# Nanobody substitutions against the HTH-type transcriptional regulator Xre

Target, Xre from Bacillota: MENNTFGSRLKALRISKRLTQENFANLFYLNKSSISKYEKDKNLPENQLLIKIADFFEVSVDYLLCRTDQPKLLPSNPKPMTCEEFLKSYVFSNEEVDSFSSYFSFPESYKQEVLDFINFKSSSGK

Starting nanobody, numbered sequentially: QVQLQESGGGLVQPGGSLRLSCAASGTSISRNDMGWYRQAPGKERELVASIMSSGNIFYAESVEGRFTISRDNVKNTLYLQMNSLKPEDTAMYYCRDLGGPSWGQGTQVTVSS

The predicted pose of the binder on its target:
């Protein structure tokens, strides 16, 4: 399956979210036949709808229109890195990132228990 | 193994409100694209609300302005606040991780006078 037309990219994205054409259409106040026509490259959405679709899949409009193979939005104003994004930059495993993220959500008493254990292991390593 | 557990359904009069909950295990609600579906008798499942991992929210036209999707990352729970309920909202309601195959068991919402 080639992913080199607007319709083919839209279909691949929809399937990746496990959405039927009708389920997807409902979020954009469309019917199933409109989505079918888009996916067959028979029609293109208007600009506002195209932007909403790009936002839903978290891809760029340029990707949908096949002007790039890069699906991710490139920020015009970069956001501060989240704690999770920061931790991933240090080649931590996904399990480690999930664990650190959970830690920040814990009540303070649970956080202290975790810190006490880390301190114990660190002292033992000497 | 992802497990999803809906609750909060019931019988309510037109104009009333309900709040559905979906407790998740084996997955993180905040890291995934989540949605609420409903299925009325004899109809296909309809996606009525979604909240993407980014926080972007989408509603079907039939529920926009009346339903509110939200999540609690600490409790790992997805919510659907349903206000101004109509008989047409009568259905079995399901939560789902859109990126995965898992469905919850559903919770029944019945709106009748």
């Amino acid at each position: 399956m080639e992913n080199n037309t607007f319709g083919s990219r839209l279909k691949a994205l929809r399937i990746s979210k496990r959405l039927t054409q009708e389920n997807f259409a409902n979020l954009f106040y469309l019917n199933k036949s409109s989505i079918s026509k888009y996916e067959k490259d028979k029609n293109l959405p208007e600009n506002q709808l195209l932007i909403k679709i790009a936002d839903f899949f978290e891809v760029s409009v340029d990707y949908l229109l096949c002007r790039t193979d890069q699906p991710k939005l490139l920020p015009s104003n970069p956001k501060p890195m989240t704690c999770e994004e920061f931790l991933k930059s240090y080649v931590f495993s996904n399990e480690e990132v999930d664990s650190f993220s959970s830690y920040f959500s814990f009540p303070e008493s649970y956080k202290q228990e975790v810190l006490d254990f880390i301190n114990f292991k660190s002292s033992s390593g000497k | 193994q992802v497990q999803l557990q809906e609750s909060g359904g019931g019988l309510v009069q037109p104009g009333g409100s309900l709040r559905l909950s979906c407790a998740a295990s084996g997955t993180s609600i905040s890291r995934n694209d989540m949605g609420w579906y409903r299925q009325a008798p004899g109809k296909e499942r309809e996606l009525v609300a979604s909240i993407m991992s980014s926080g972007n929210i989408f509603y079907a036209e039939s529920v926009e302005g009346r339903f509110t999707i939200s999540r609690d990352n600490v409790k790992n729970t997805l919510y659907l606040q349903m206000n101004s309920l109509k008989p047409e909202d009568t259905a079995m309601y399901y939560c789902r991780d859109l990126g995965g195959p898992s469905w919850g068991q559903g919770t029944q919402v019945t709106v009748s006078s």

All structures and binding changes here are computed predictions, not laboratory measurements.

## F58→L

Problem: How does F58→L in the binder's CDR2 affect the predicted favourability of binding?

Solution: It goes down. F58 packs against target L27, F28, D55 and F56, while the variant has no reliable pose. Leucine is hydrophobic too, but probably covers this patch less well than a broad ring.

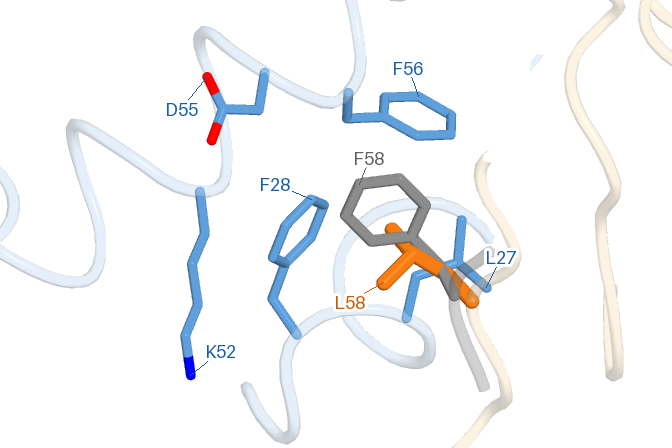
F58→L near target L27, F28, D55 and F56, with the old side chain gray, the new orange and the target blue. Throughout, dashed lines are the polar contacts of just the one model drawn; the description keeps to bonds found in a majority of the models.

## R31→S

Problem: How does R31→S in CDR1 stack up against the baseline on predicted binding?

Solution: It comes out ahead and becomes the baseline. Neither residue holds a steady contact with the target, so the contacts do not explain the gain.

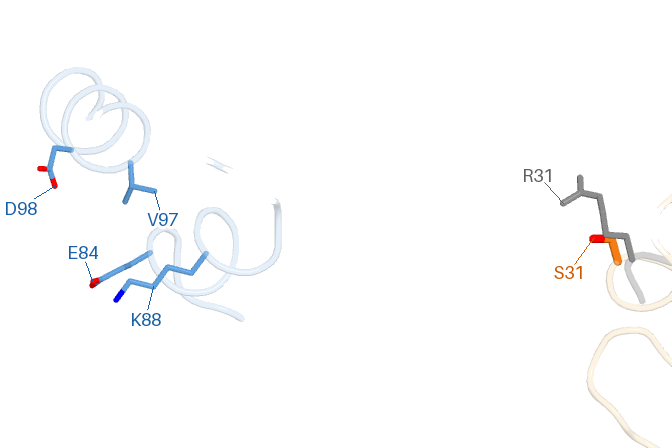
R31→S with target E84, K88, V97 and D98.

## Y59→R + R96→Q

Problem: Would Y59→R (CDR2) + R96→Q (CDR3) be preferred for engaging the target?

Solution: No; predicted binding is about level, and the baseline stays. Either residue at 59 only grazes target N26, L27 and Y29. Q96 gives up packing on target R18 but removes a like-charge pairing with it, and binder G99 gains a backbone hydrogen bond to target K17. These effects may cancel.

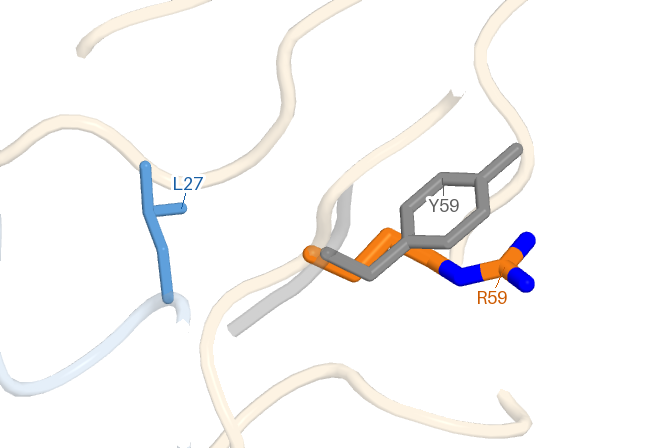
Y59→R beside target L27.

## M52→R + I57→T

Problem: What does M52→R + I57→T in CDR2 do to the computed favourability of binding?

Solution: It falls sharply, leaving no dependable pose. M52 packs on target F56, whereas I57 has no steady contact. A charge may suit that hydrophobic contact poorly, though neither substitution is tested alone.

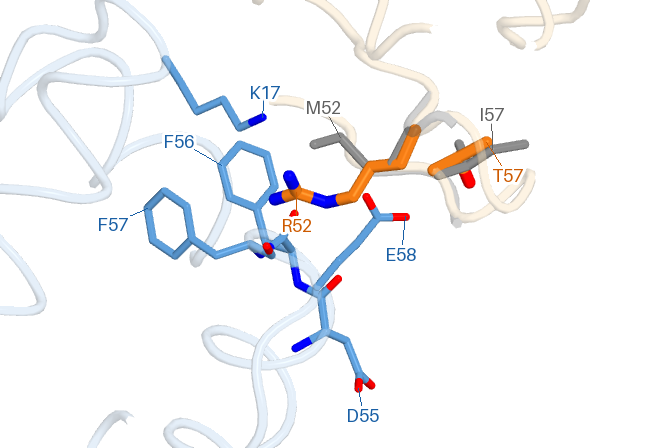
M52→R + I57→T laid onto the earlier pose, with target K17, D55, F56 and E58.

## S50→F + M52→V

Problem: How does S50→F + M52→V in CDR2 compare with the baseline?

Solution: It is far behind in predicted binding, and its placement is uncertain. S50 lies at the edge of target L27 and F56. A ring there may crowd the interface, or valine may lack methionine's reach to F56.

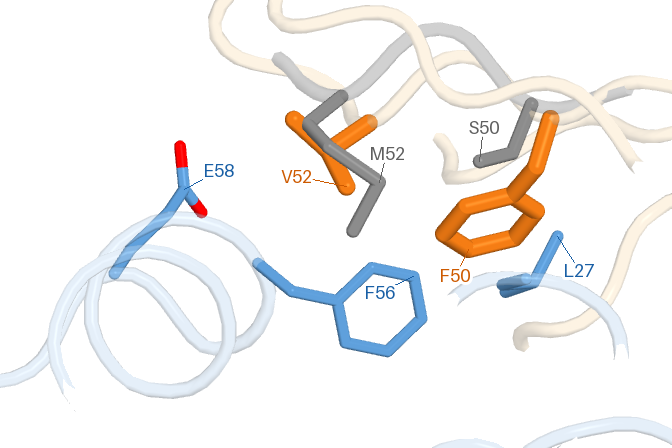
S50→F + M52→V near target L27, F56 and E58.

## D33→Y + Y59→L

Problem: Would D33→Y (CDR1) + Y59→L (CDR2) be favoured over the baseline?

Solution: No; the baseline is predicted to bind far better. D33 forms a salt bridge with target K17, despite lying near the like-charged target E58. Losing that bridge plausibly matters more than changing the peripheral Y59, but the paired variant gives no trustworthy pose to check.

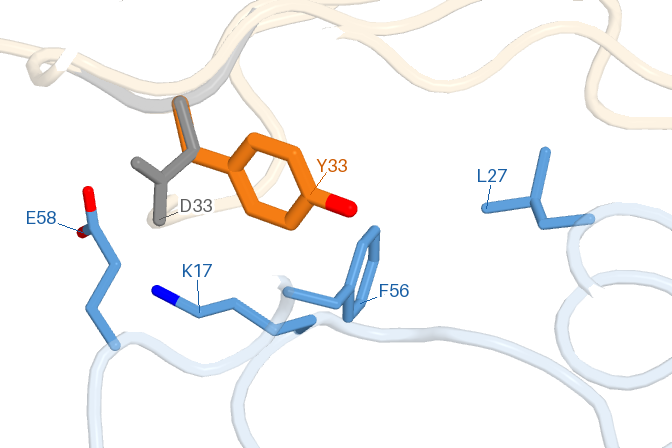
D33→Y laid onto the earlier pose, with target K17, L27, F56 and E58.

## L98→N

Problem: How does L98→N in CDR3 affect the modelled favourability of binding?

Solution: It drops steeply, and no convincing pose emerges. L98 only brushes target S16, K17, R18 and F56, yet a polar amide seems a poor replacement for its nonpolar side chain.

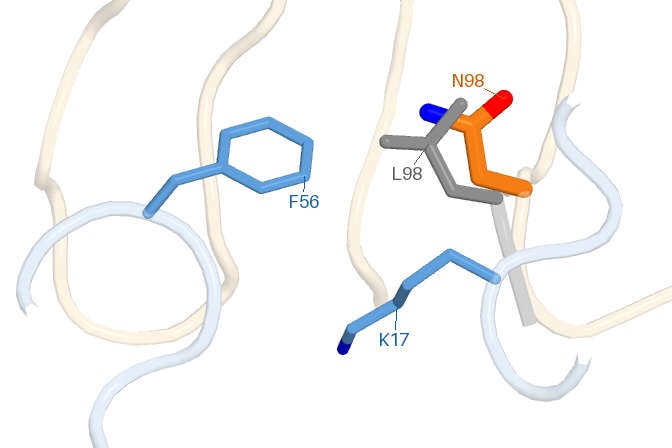
L98→N near target K17 and F56.

## L98→S

Problem: Where does L98→S stand against the baseline?

Solution: It trails far behind in predicted binding, again without a reliable pose. Serine is smaller and polar, which suggests that even leucine's light contact supplies useful hydrophobic cover.

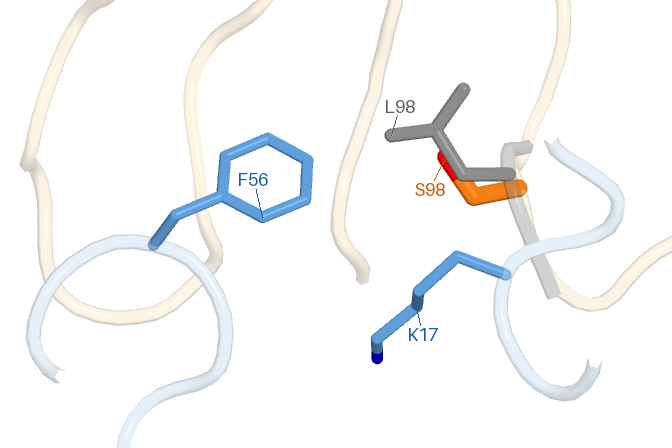
L98→S laid onto the earlier pose, with target K17 and F56.

## L98→F

Problem: Would L98→F be preferred for engaging the target?

Solution: Yes; it is predicted to bind better and becomes the baseline. F98 packs on target K17, L19 and F56, probably filling space that leucine leaves open. Elsewhere in the binder, S54 gains packing on target E58, while G100 loses its backbone hydrogen bond to target R18.

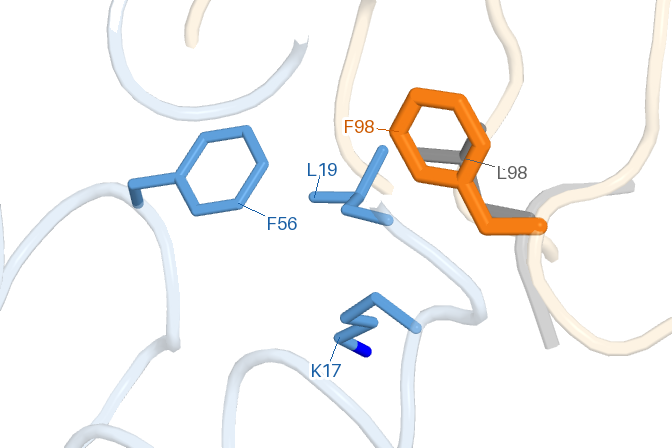
L98→F with target K17, L19 and F56.

## F58→G + G99→T

Problem: How does F58→G (CDR2) + G99→T (CDR3) change the predicted favourability of binding?

Solution: It falls greatly, with no credible pose. Glycine removes the ring from the target's L27/F28/F56 patch, and threonine may strain the backbone through which G99 hydrogen-bonds to target R18. Either could contribute.

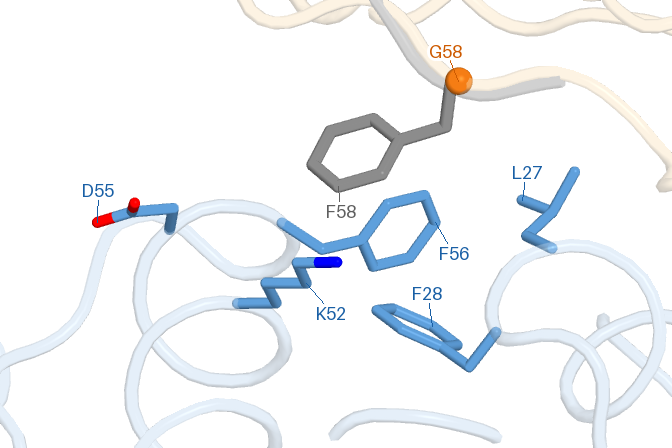
F58→G laid onto the earlier pose, with target L27, F28, D55 and F56.

## F98→D

Problem: How does F98→D in CDR3 measure up to the baseline?

Solution: Its predicted binding is far weaker and its pose uncertain. Nearby target K17 might seem to invite an acid, but the lost packing on K17, L19 and F56 appears to matter more, consistent with N98 and S98.

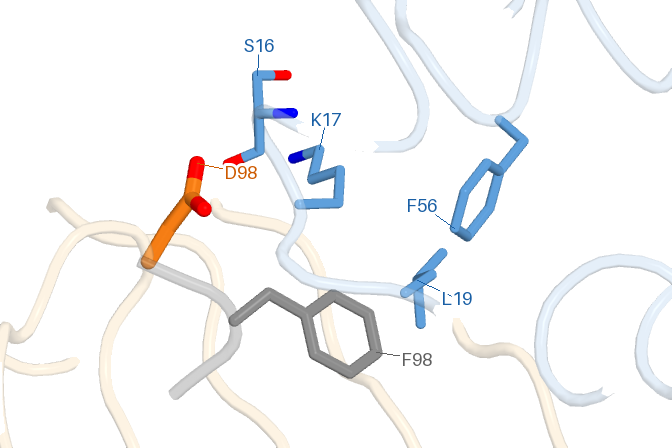
F98→D near target S16, K17, L19 and F56.

## S53→D + Y59→F

Problem: Would S53→D + Y59→F in CDR2 be chosen over the baseline?

Solution: No; the baseline is expected to bind better. S53 hydrogen-bonds to target E58, whereas D53 sets a negative charge beside it. F59 remains as peripheral as Y59. Repulsion is a likely cause, though it is not isolated.

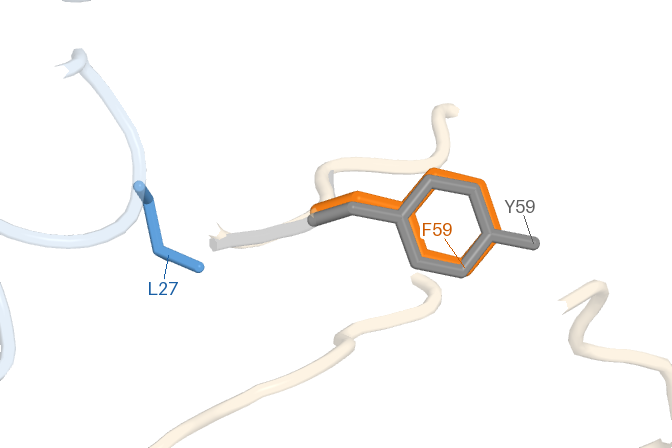
Y59→F beside target L27.

## S54→P + F58→D

Problem: What happens to the computed favourability of binding with S54→P + F58→D in CDR2?

Solution: It drops sharply, and the pose is unresolved. S54 packs on target E58 and hydrogen-bonds to it through both backbone and side chain; proline has neither a backbone NH nor a hydroxyl. D58 also brings charge to a largely hydrophobic patch beside target D55. Both may hurt.

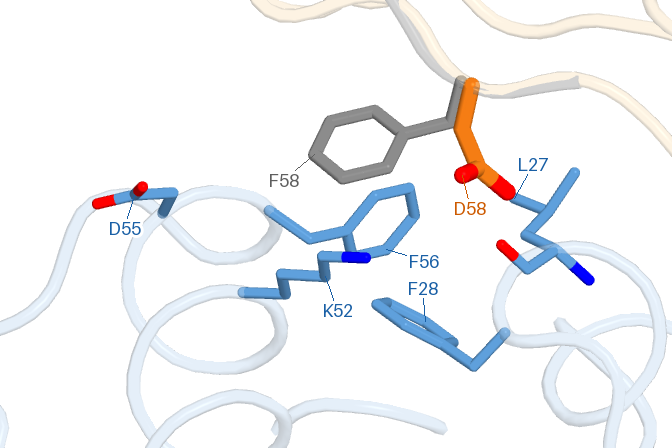
F58→D laid onto the earlier pose, with target L27, F28, D55 and F56.

## Y59→D

Problem: How does Y59→D in CDR2 fare against the baseline?

Solution: It falls behind in predicted binding. Both residues merely skim target N26, L27 and Y29, but binder S54 loses its packing on target E58. The effect may be indirect, through the shape of CDR2.

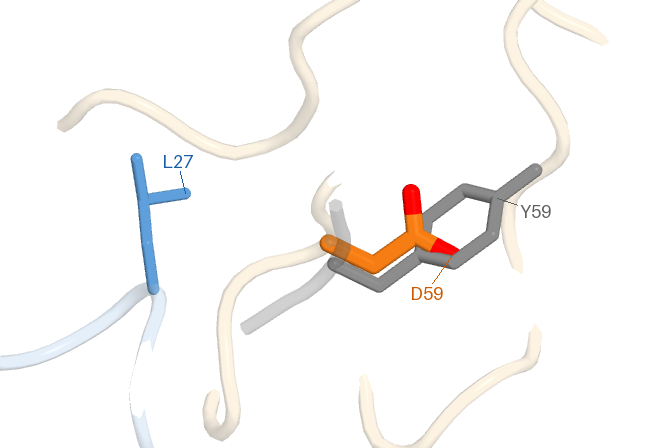
Y59→D beside target L27.

## S53→G + S54→L

Problem: Would S53→G + S54→L in CDR2 be preferred over the baseline?

Solution: Yes; predicted binding improves, and both substitutions are kept. The serine hydroxyls are gone, but G53 and L54 each hydrogen-bond to target E58 through the backbone, and L54 packs on it. Binder F98 loses its packing on target F56. Glycine's flexibility and leucine's bulk may together fit the loop around E58.

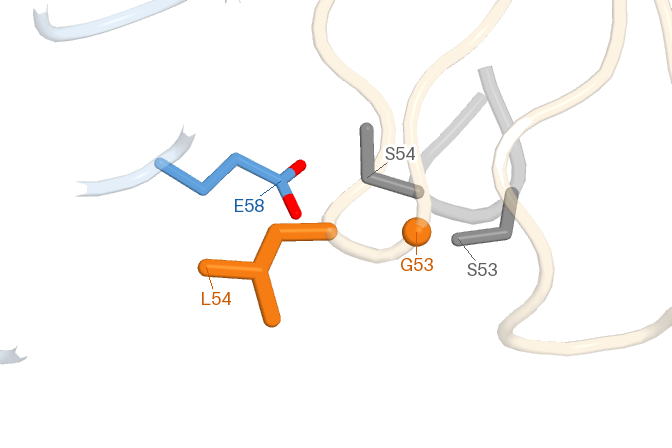
S53→G + S54→L at target E58.

## L54→D + P101→A

Problem: How does L54→D (CDR2) + P101→A (CDR3) affect the predicted favourability of binding?

Solution: It goes far down, with no dependable pose. Aspartate replaces leucine's packing with a charge likely to repel target E58. P101 hardly reaches target R18, but alanine could loosen CDR3, so the cause remains uncertain.

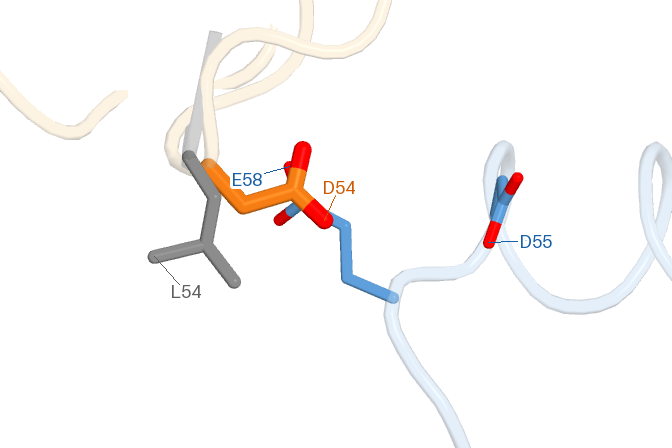
L54→D laid onto the earlier pose, with target D55 and E58.

## What Xre wants from a binder

The best design carries R31→S + S53→G + S54→L + L98→F. It is predicted to bind far better than the start, with moderate confidence in its interface.

Final nanobody: QVQLQESGGGLVQPGGSLRLSCAASGTSISSNDMGWYRQAPGKERELVASIMGLGNIFYAESVEGRFTISRDNVKNTLYLQMNSLKPEDTAMYYCRDFGGPSWGQGTQVTVSS

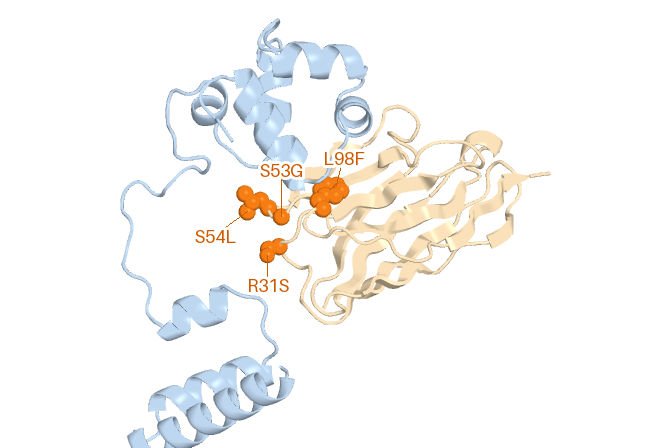
The final complex, target pale blue and binder pale orange, with side chains that differ from the start as orange spheres.

The predictions favor aromatic side chains at two binder positions: F58 on the helical patch of target L27, F28 and F56, and F98 against target K17 and L19. They favor serine over arginine at binder position 31, for reasons the contacts leave unclear.

Around target E58, they favor the binder pair G53 and L54, which offers backbone hydrogen bonds and packing. Binder M52 on target F56, D33 paired with target K17, and G99 bonded to target R18 also look worth keeping, although each is changed only alongside another substitution. Framework L47, A60 and E61 add contacts along the target from N23 to Y29.

The predictions argue against shrinking binder F58, against small polar or acidic residues at 98, and against aspartate at 59. Less certainly, they also disfavor acids at 53 or 54, next to target E58.